# Nanobody substitutions at the interface with a sigma-70 factor

The target was a sigma-70 family RNA polymerase sigma factor from Bacteroidota.

Target sequence: MNRNEYNLSVDKFSDDVFRFIYKTCHNKELAEDIIQDAYMVLWEHVGEITFEKAKAFLFTTSYHKMIDIFRREKRNKDIENINPEYYLSGTQSPDLQDILEFALNKLSPVQKTVILLRDYENYSYQEIADITHLSESQVKVYIFRARNSMKEFIRKPDLIV

Starting nanobody, numbered sequentially along the chain: AVQLQASGGGFVQPGGSLRLSCAASGFTISGYIMGWFRQAPGKEREFVSYIIVSLDITYYEDSVKGRFTISRDNSKNTVYLQMNSLRAEDTATYYCAATRLFSYSSGQDGFDYWGQGTQVTVSS

Folding the sequences together gives this model.
């Protein structure tokens, strides 16, 4: 793509990509760093990538940078999984979206990623497979398990009647 | 443009049944929470039911539980409310509403998009 198309991709897709990374990692500064790195990589390949493929490229690049950081941190010490502002409010009557975000954050990183790509971003199973470097069969299994885990969390007595 | 078109209201005798439809356009319901609300004249709008479409999770207000059933048809991008054993107190304007999954709403009831509503009147 040309320079104008690159600038358009920043305007059109940066919010979507940031939201995806932030919902996965719950760290604003980390998500901003990952997005900046992903756009630098897109610029390095700007002659090879069409505007139509820019969104998928940014998601793929951001996903792999995020996974590399998680793998490195886990190797160096236990997952911090800092209990940030999004797990529990400390109040009593969370709304439905709070319950859903809490349940989402109980999923493994891979499960969270595939359910967000499928149910939030509306990617096909094959597109998710390409982004995550999983087989389509593995993607279907991860989505099935992620949805079942979500259902079990939401069906707890204080969340479901 | 996002639009929700509710239909299927009408006049019915107590104990009767109606099926409401909510056809969505401008988005795919599979990524959404779809809901039904109702408002009788002089009363506050009240929650009736919702479905978390991708998870196939349904929830009902206590007064309608066992009588009303929310369902969907993804191929028609449509949500339904099957209302059985209707009572006079079910008389209201019924509204279809939608909000994106995993997305906080700025709306007062937690739903961003609203249909115009369809009238249900239960009278002998």
């Amino acid at each position: 793509m040309n320079r104008n198309e690159y600038n358009l991709s920043v305007d059109k897709f940066s919010d979507d990509v940031f939201r995806f990374i932030y919902k996965t990692c719950h760290n604003k500064e980390l998500a901003e760093d990952i997005i900046q790195d992903a756009y630098m990589v897109l610029w390095e390949h700007v002659g090879e990538i069409t505007f139509e493929k820019a969104k998928a490229f940014l998601f793929t690049t951001s996903y792999h940078k995020m996974i590399d950081i998680f793998r490195r941190e886990k190797r160096n010490k236990d997952i911090e999984n800092i209990n940030p502002e999004y797990y529990l409010s400390g109040t009593q009557s969370p709304d439905l979206q709070d319950i859903l975000e809490f349940a989402l954050n109980k999923l493994s990183p891979v499960q969270k990623t595939v359910i967000l790509l499928r149910d939030y971003e509306n990617y096909s199973y094959q597109e998710i497979a390409d982004i995550t470097h999983l087989s389509e069969s593995q993607v279907k299994v991860y989505i099935f398990r992620a949805r079942n885990s979500m259902k079990e969390f939401i069906r707890k007595p204080d969340l479901i009647v | 443009a996002v639009q929700l078109q509710a239909s299927g209201g009408g006049f019915v005798q107590p104990g009767g049944s109606l099926r409401l439809s909510c056809a969505a356009s401008g988005f795919t319901i599979s990524g959404y929470i779809m809901g039904w609300f109702r408002q009788a004249p002089g009363k506050e709008r009240e929650f009736v039911s919702y479905i978390i479409v991708s998870l196939d999770i349904t929830y009902y207000e206590d007064s309608v539980k066992g009588r009303f059933t929310i369902s969907r048809d993804n191929s028609k991008n449509t949500v339904y409310l099957q209302m059985n054993s209707l009572r006079a107190e079910d008389t209201a304007t019924y509204y279809c509403a939608a909000t994106r999954l995993f997305s906080y709403s700025s709306g007062q009831d937690g739903f961003d998009y609203w249909g115009q509503g369809t009238q249900v009147t239960v009278s002998s």

All structures and changes in binding described here were computational predictions, not laboratory measurements.

## CDR2 and CDR3 around target L96 and L100

The first design, Y50F/I52H/Y59M/F102L, scored far below the starting nanobody. Originally, binder Y50 and I52 lay against target L96, and binder Y59 against target V161. Binder F102 in CDR3 sat among target K23, L100, L104, L116, Y120 and M150, a largely hydrophobic pocket suited to an aromatic ring. Leucine may have filled it poorly, but the variant could not be placed reliably.

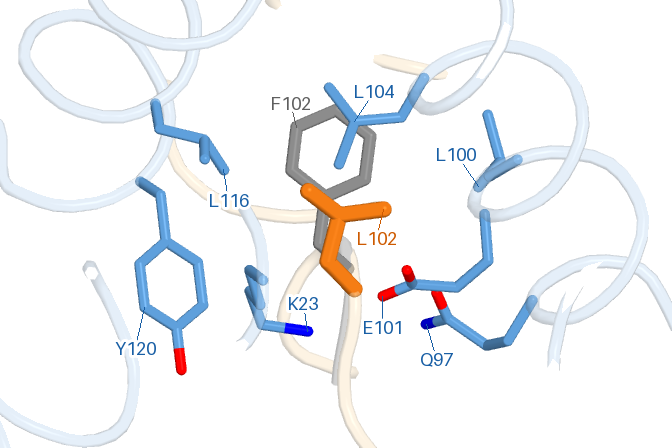
F102L overlaid on the earlier pose near target L100, L116 and Y120, with the old side chain gray, the new one orange and target residues blue. The close-ups each come from a single predicted structure, whose polar contacts are dashed; a bond that most other predictions lack is treated as absent in the text.

S54T/Y59W/Y104R was predicted to destabilize the starting complex. Binder T54 gained hydrogen bonds to target D119 and R147, while binder W59 exchanged target V161 for L96, I154 and L159. Binder Y104 had rested on target Q97, D98 and E101, hydrogen-bonding to D98; arginine made only a salt bridge with D98. Lost packing may have outweighed the new polar contacts.

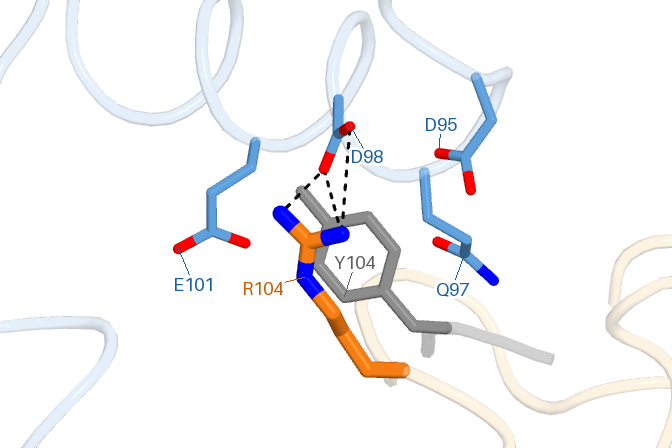
Y104R beside target Q97, D98 and E101.

Y50L/T99V/D109R scored above the start and became the running best. Binder L50 kept the contact with target L96 and also reached V161, pairing aliphatic side chains. Binder R109 hydrogen-bonded to the target V161 backbone, whereas aspartate had lacked a stable partner. Binder V99, like threonine, only grazed target Q97. Binder F47 and Y59 also gained contacts with target V161 and L159, respectively, suggesting a better hold on the target's C-terminal loop.

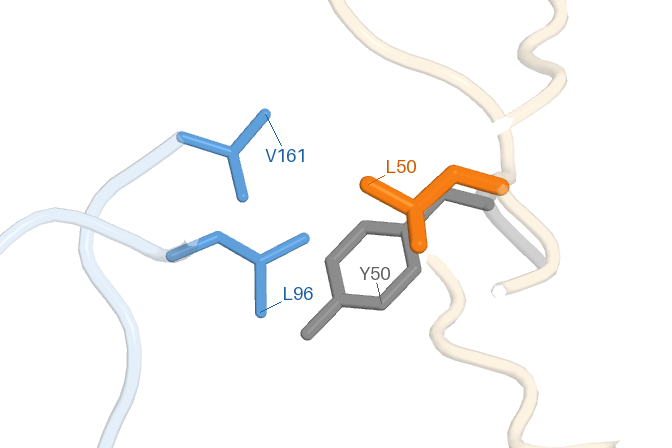
Y50L beside target L96 and V161.

## CDR3 and the pocket beside target Y120

L101F/F102V/R109I was strongly disfavored by the calculation relative to the new running best. Binder L101 had made only glancing contacts, but F102 had filled the pocket and R109 had bonded to the target backbone. No dependable pose emerged. Valine is probably too short for the pocket, and an isoleucine side chain cannot donate a hydrogen bond.

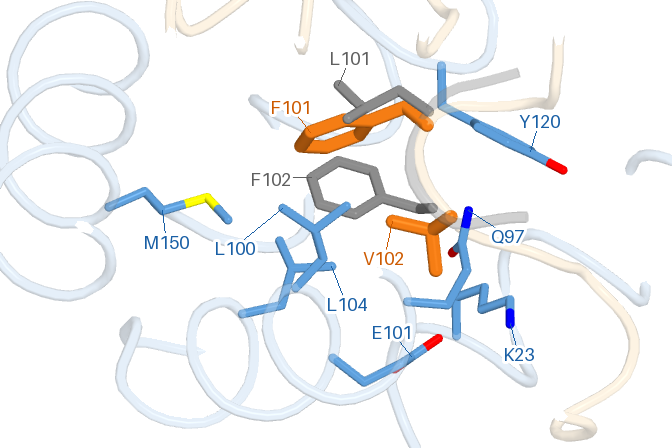
F102V and L101F near target L100, L104, Y120 and M150.

S54Y/R100W/F102L was expected to reduce affinity sharply. In the running best, binder S54 hydrogen-bonded to target D119. Binder R100, although near the like-charged target R19, lay against target Y120, bonded to its backbone and formed a salt bridge with target E121. Tryptophan cannot supply that charge, but the variant's placement was too uncertain to show what was lost.

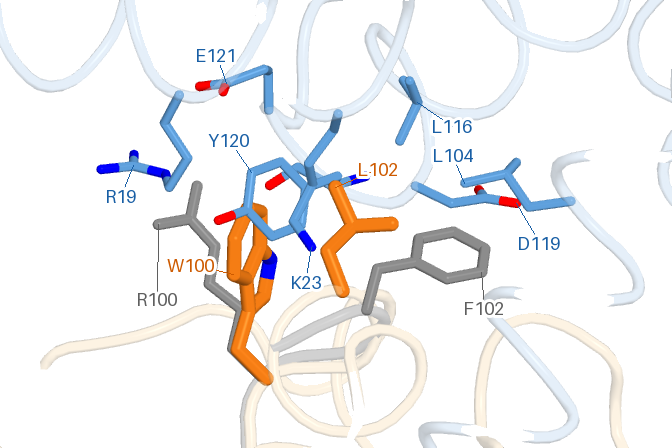
F102L and R100W overlaid on the earlier pose near target L116, Y120 and E121.

L50V/S54R/R100G/F102I scored far below the running best and had no well-defined binding mode. Glycine removed the binder side chain that had paired with target E121, and isoleucine replaced the pocket's flat ring with a branched chain. Shortening binder L50 beside target L96, or enlarging binder S54 beside target D119, may also have contributed.

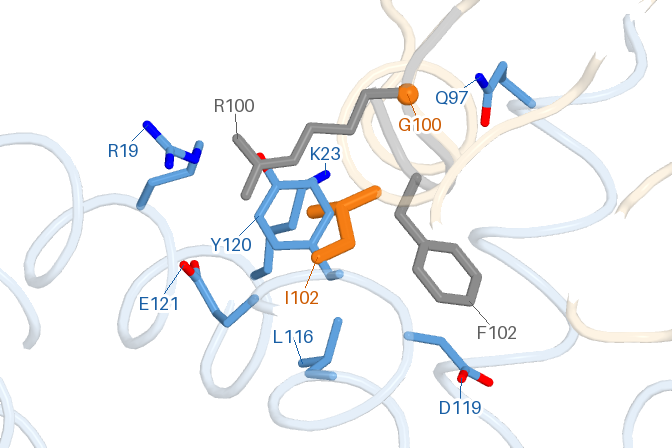
F102I and R100G superposed on the earlier pose near target K23, Y120 and E121.

A large predicted loss of affinity followed I52L/I57Y/L101T/F102H. Binder I52 had contacted target L96 and L100, and binder I57 had contacted target K151 and I154. Histidine kept a ring at binder position 102, but one perhaps too small and polar for the pocket. The new contacts could not be established.

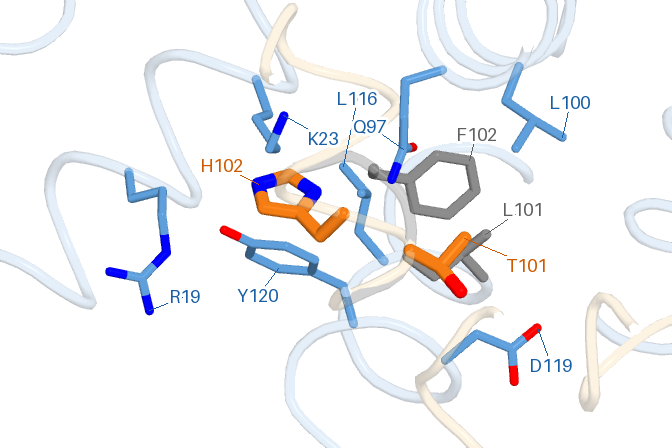
F102H and L101T overlaid on the earlier pose near target L100, L116 and Y120.

I33W/Y59F/R100Y/S103W was predicted to destabilize the complex greatly, even with binder F102 retained. Binder I33 had touched target L96, binder Y59 had touched target L159, and binder S103 had made a backbone hydrogen bond with target Q97. Crowding by the tryptophans and loss of the arginine were plausible causes, with no reliable structure to distinguish them.

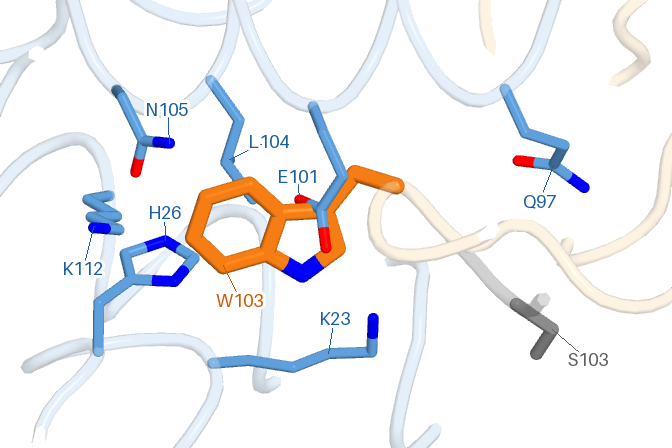
S103W superposed on the earlier pose near target K23, Q97 and E101.

The calculation strongly disfavored T28E/Y59L/F102E/S103R. The nanobody shifted, and binder E102 kept only target Y120 from the pocket while approaching the like-charged target D16 and E121. Binder E28 and R103 had no lasting contacts, and binder L59 met target L96 instead of L159. Binder F47 and L50 lost target V161. The shift was consistent with the cost of burying a carboxylate among hydrophobic residues.

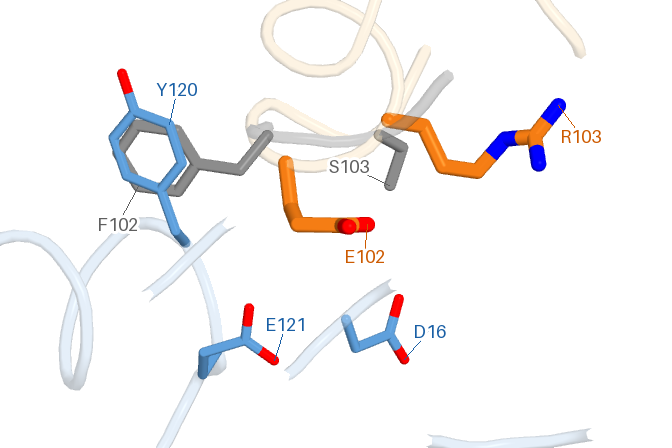
F102E and S103R near target D16, Y120 and E121, with the old binder overlaid on the new pose.

## The loops facing target D119, E121 and I154

G31N/L50Y/S54V/S103E scored about level with the running best and was not carried forward. Binder N31 bonded to the target D119 backbone and touched N122, and binder E103 added a hydrogen bond to target Y120. However, binder V54 lacked serine's hydrogen bond, Y50 and F47 lost target V161, binder Y59 lost target L159, and binder L55 lost its backbone bond with target K151. Gains and losses may have cancelled.

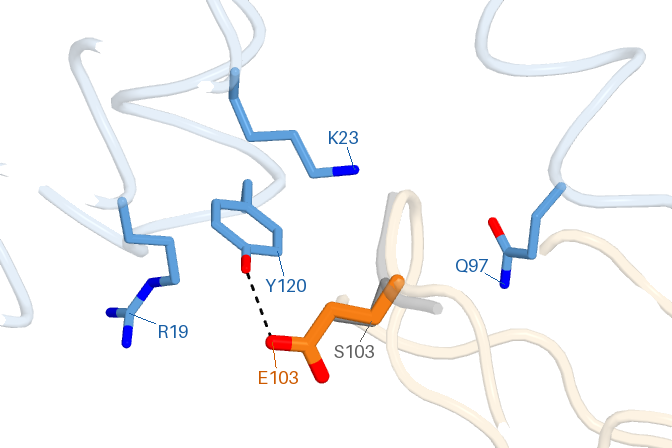
S103E beside target K23, Q97 and Y120.

I33V/I57W/R100M/L101R was expected to reduce affinity greatly, and its pose was unresolved. Methionine could not reproduce the salt bridge from binder R100 to target E121, and an arginine one position along did not rescue the design. Altered bulk beside target L96 and I154 offered other possible explanations.

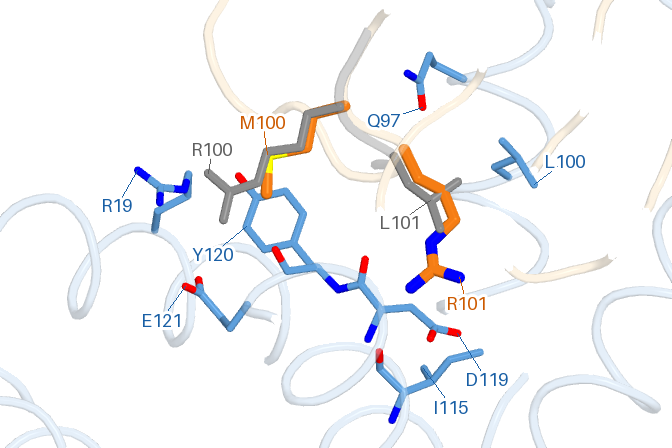
R100M and L101R overlaid on the earlier pose near target D119, Y120 and E121.

S30L/I52L/S54R scored far below the running best despite leaving CDR3 intact. Binder S30 had only brushed target N122, whereas binder I52 and S54 had sat directly against target L96/L100 and D119, respectively. Different branching or arginine's bulk may have disturbed the fit of CDR2, although no trustworthy pose was available to confirm this.

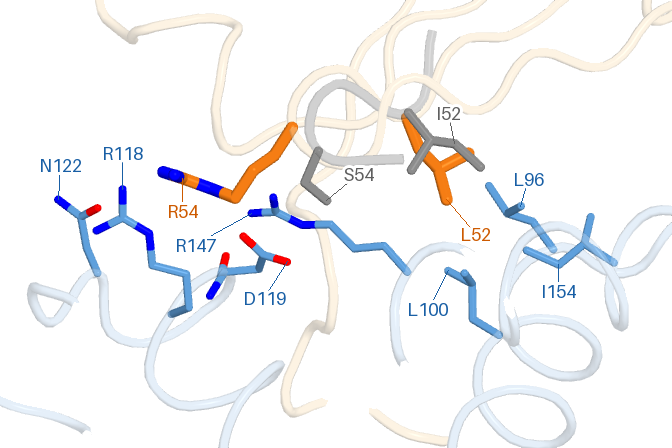
S54R and I52L near target L96, L100, D119 and R147.

I57E/R100I/R109L was predicted to destabilize the complex severely. It replaced the binder arginines that had bonded to the backbones of target Y120 and V161 with side chains unable to do so. Glutamate might have paired with target K151 but would be a poor partner for nonpolar target I154. The variant's actual contacts remained undetermined.

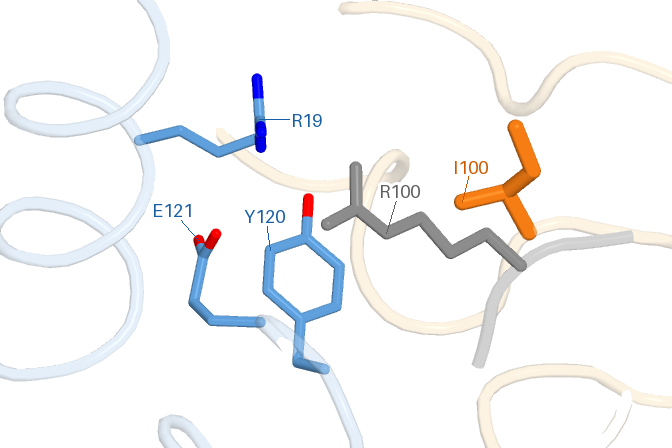
R100I superposed on the earlier pose near target R19, Y120 and E121.

L50D/I57D/Y59I/R109Y was also heavily disfavored by the calculation and could not be placed with confidence. Aspartates replaced the aliphatic binder residues covering target L96, V161 and I154, where burying charge would probably be costly. The other substitutions altered the binder's partners for target L159 and the V161 backbone.

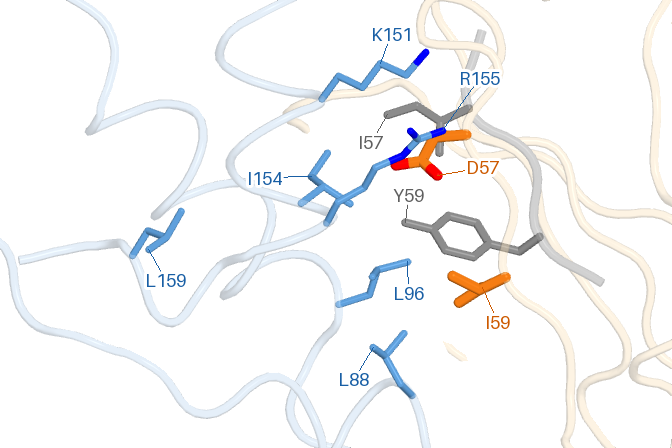
Y59I and I57D near target K151, I154 and L159.

For I52T/S54T/R100S, the expected reduction in affinity was large. Binder T52 introduced a hydroxyl where isoleucine had met target L96 and L100, and binder T54 added a methyl group beside target D119. Binder S100 lacked the reach and charge to pair with target E121. Without a settled pose, these explanations remained tentative.

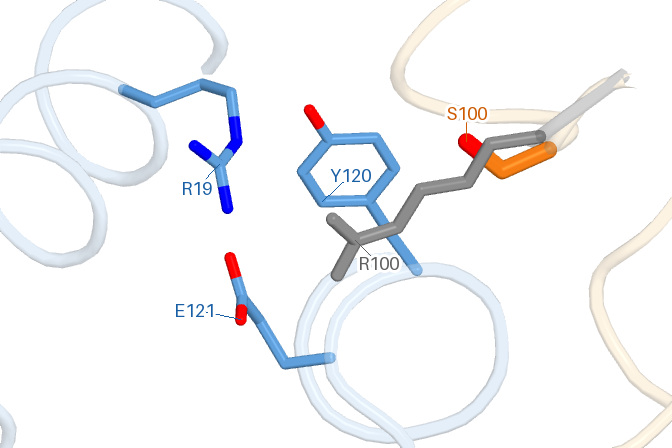
R100S overlaid on the earlier pose near target R19, Y120 and E121.

S54Y/I57Y/R100S scored far below the running best. In a shifted pose, binder Y54 spread across target I115, D119, Y120 and R147, while binder Y57 kept target I154 but lost K151. Binder S100 made no persistent contact, and binder I33 and F102 lost target L96 and K23, respectively. The broader tyrosine contact apparently could not offset these losses.

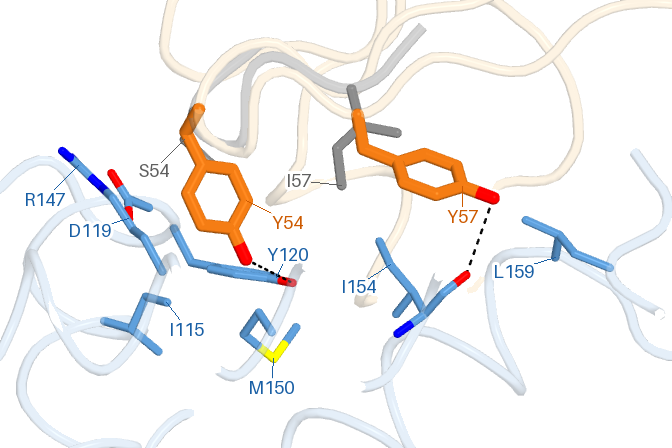
S54Y and I57Y near target D119, R147 and I154.

## CDR1 and CDR3 at the rim of the site

G31T/S54A/S103D was predicted to stabilize the complex and became the running best. Binder G31 had scarcely reached target D119, whereas threonine lay against target D119, Y120 and N122. Binder A54 stayed against target D119 without serine's hydrogen bond. Binder D103 kept the backbone bond with target Q97 and added packing and a hydrogen bond with target Y120. The gains resembled those of G31N/L50Y/S54V/S103E, and may have counted here because binder L50 was retained.

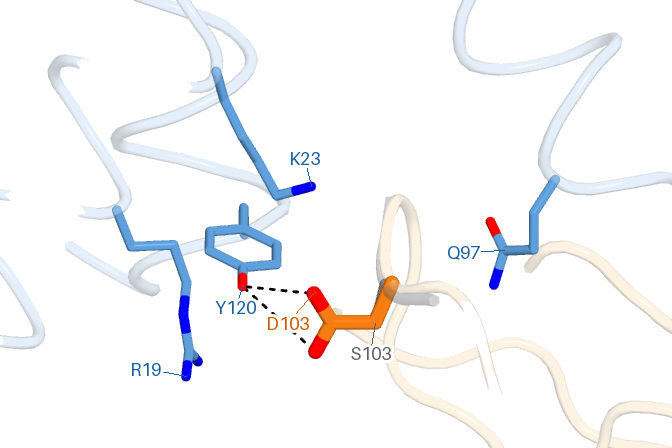
S103D beside target K23, Q97 and Y120.

Y104S/Q108E/F111Y/D112A was expected to enhance affinity further and was kept. Binder Y104 had contacted target Q97 and hydrogen-bonded to D98, yet serine made no stable contact. Binder positions 108, 111 and 112 had no regular target partner before or after. The contacts therefore did not explain the gain.

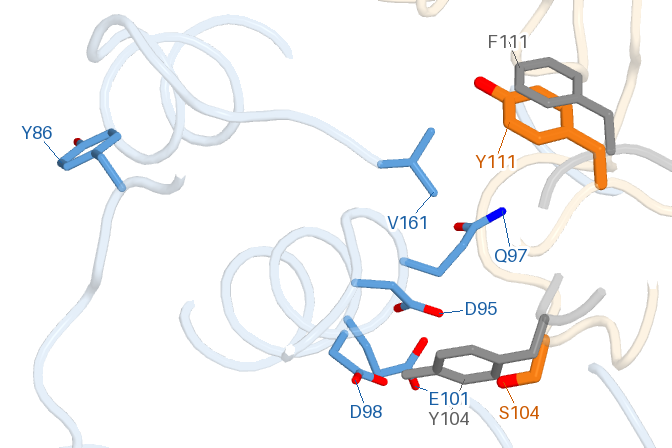
Y104S and F111Y with target Q97, D98 and E101.

## The interface as a whole

That design was the best overall and scored far above the start, with a confidently predicted interface. It combined Y50L/T99V/D109R, G31T/S54A/S103D and Y104S/Q108E/F111Y/D112A.

Final sequence: AVQLQASGGGFVQPGGSLRLSCAASGFTISTYIMGWFRQAPGKEREFVSLIIVALDITYYEDSVKGRFTISRDNSKNTVYLQMNSLRAEDTATYYCAAVRLFDSSSGERGYAYWGQGTQVTVSS

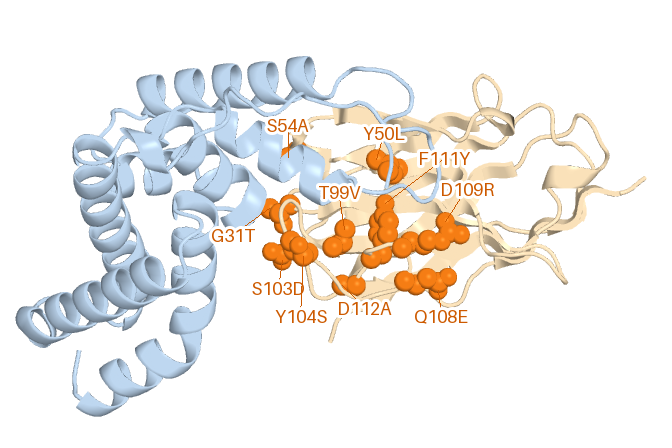
The final complex, with the target pale blue, the binder pale orange and side chains that differ from the start as orange spheres.

The predictions favored a CDR3 anchored by binder F102 in the hydrophobic pocket and binder R100 against target Y120 and E121. Every design replacing either scored far lower, although no substitution was tested alone. They also favored aliphatic binder residues on nonpolar surfaces: I33, L50 and I52 around target L96, and binder L55 and I57 along the target helix spanning R147 to I154.

At the rim, the favored combination placed binder T31 and a small residue at position 54 beside target D119, and binder Y59 against target L159. It included an acidic binder D103, which hydrogen-bonded to target Y120 and, in the final model, formed a salt bridge with target K23. A tyrosine at binder position 104 was dispensable. The calculations disfavored designs that put acidic residues at binder positions 50, 57 or 102, put bulky residues at 54 or 57, or gave up the arginine at 100 or the phenylalanine at 102.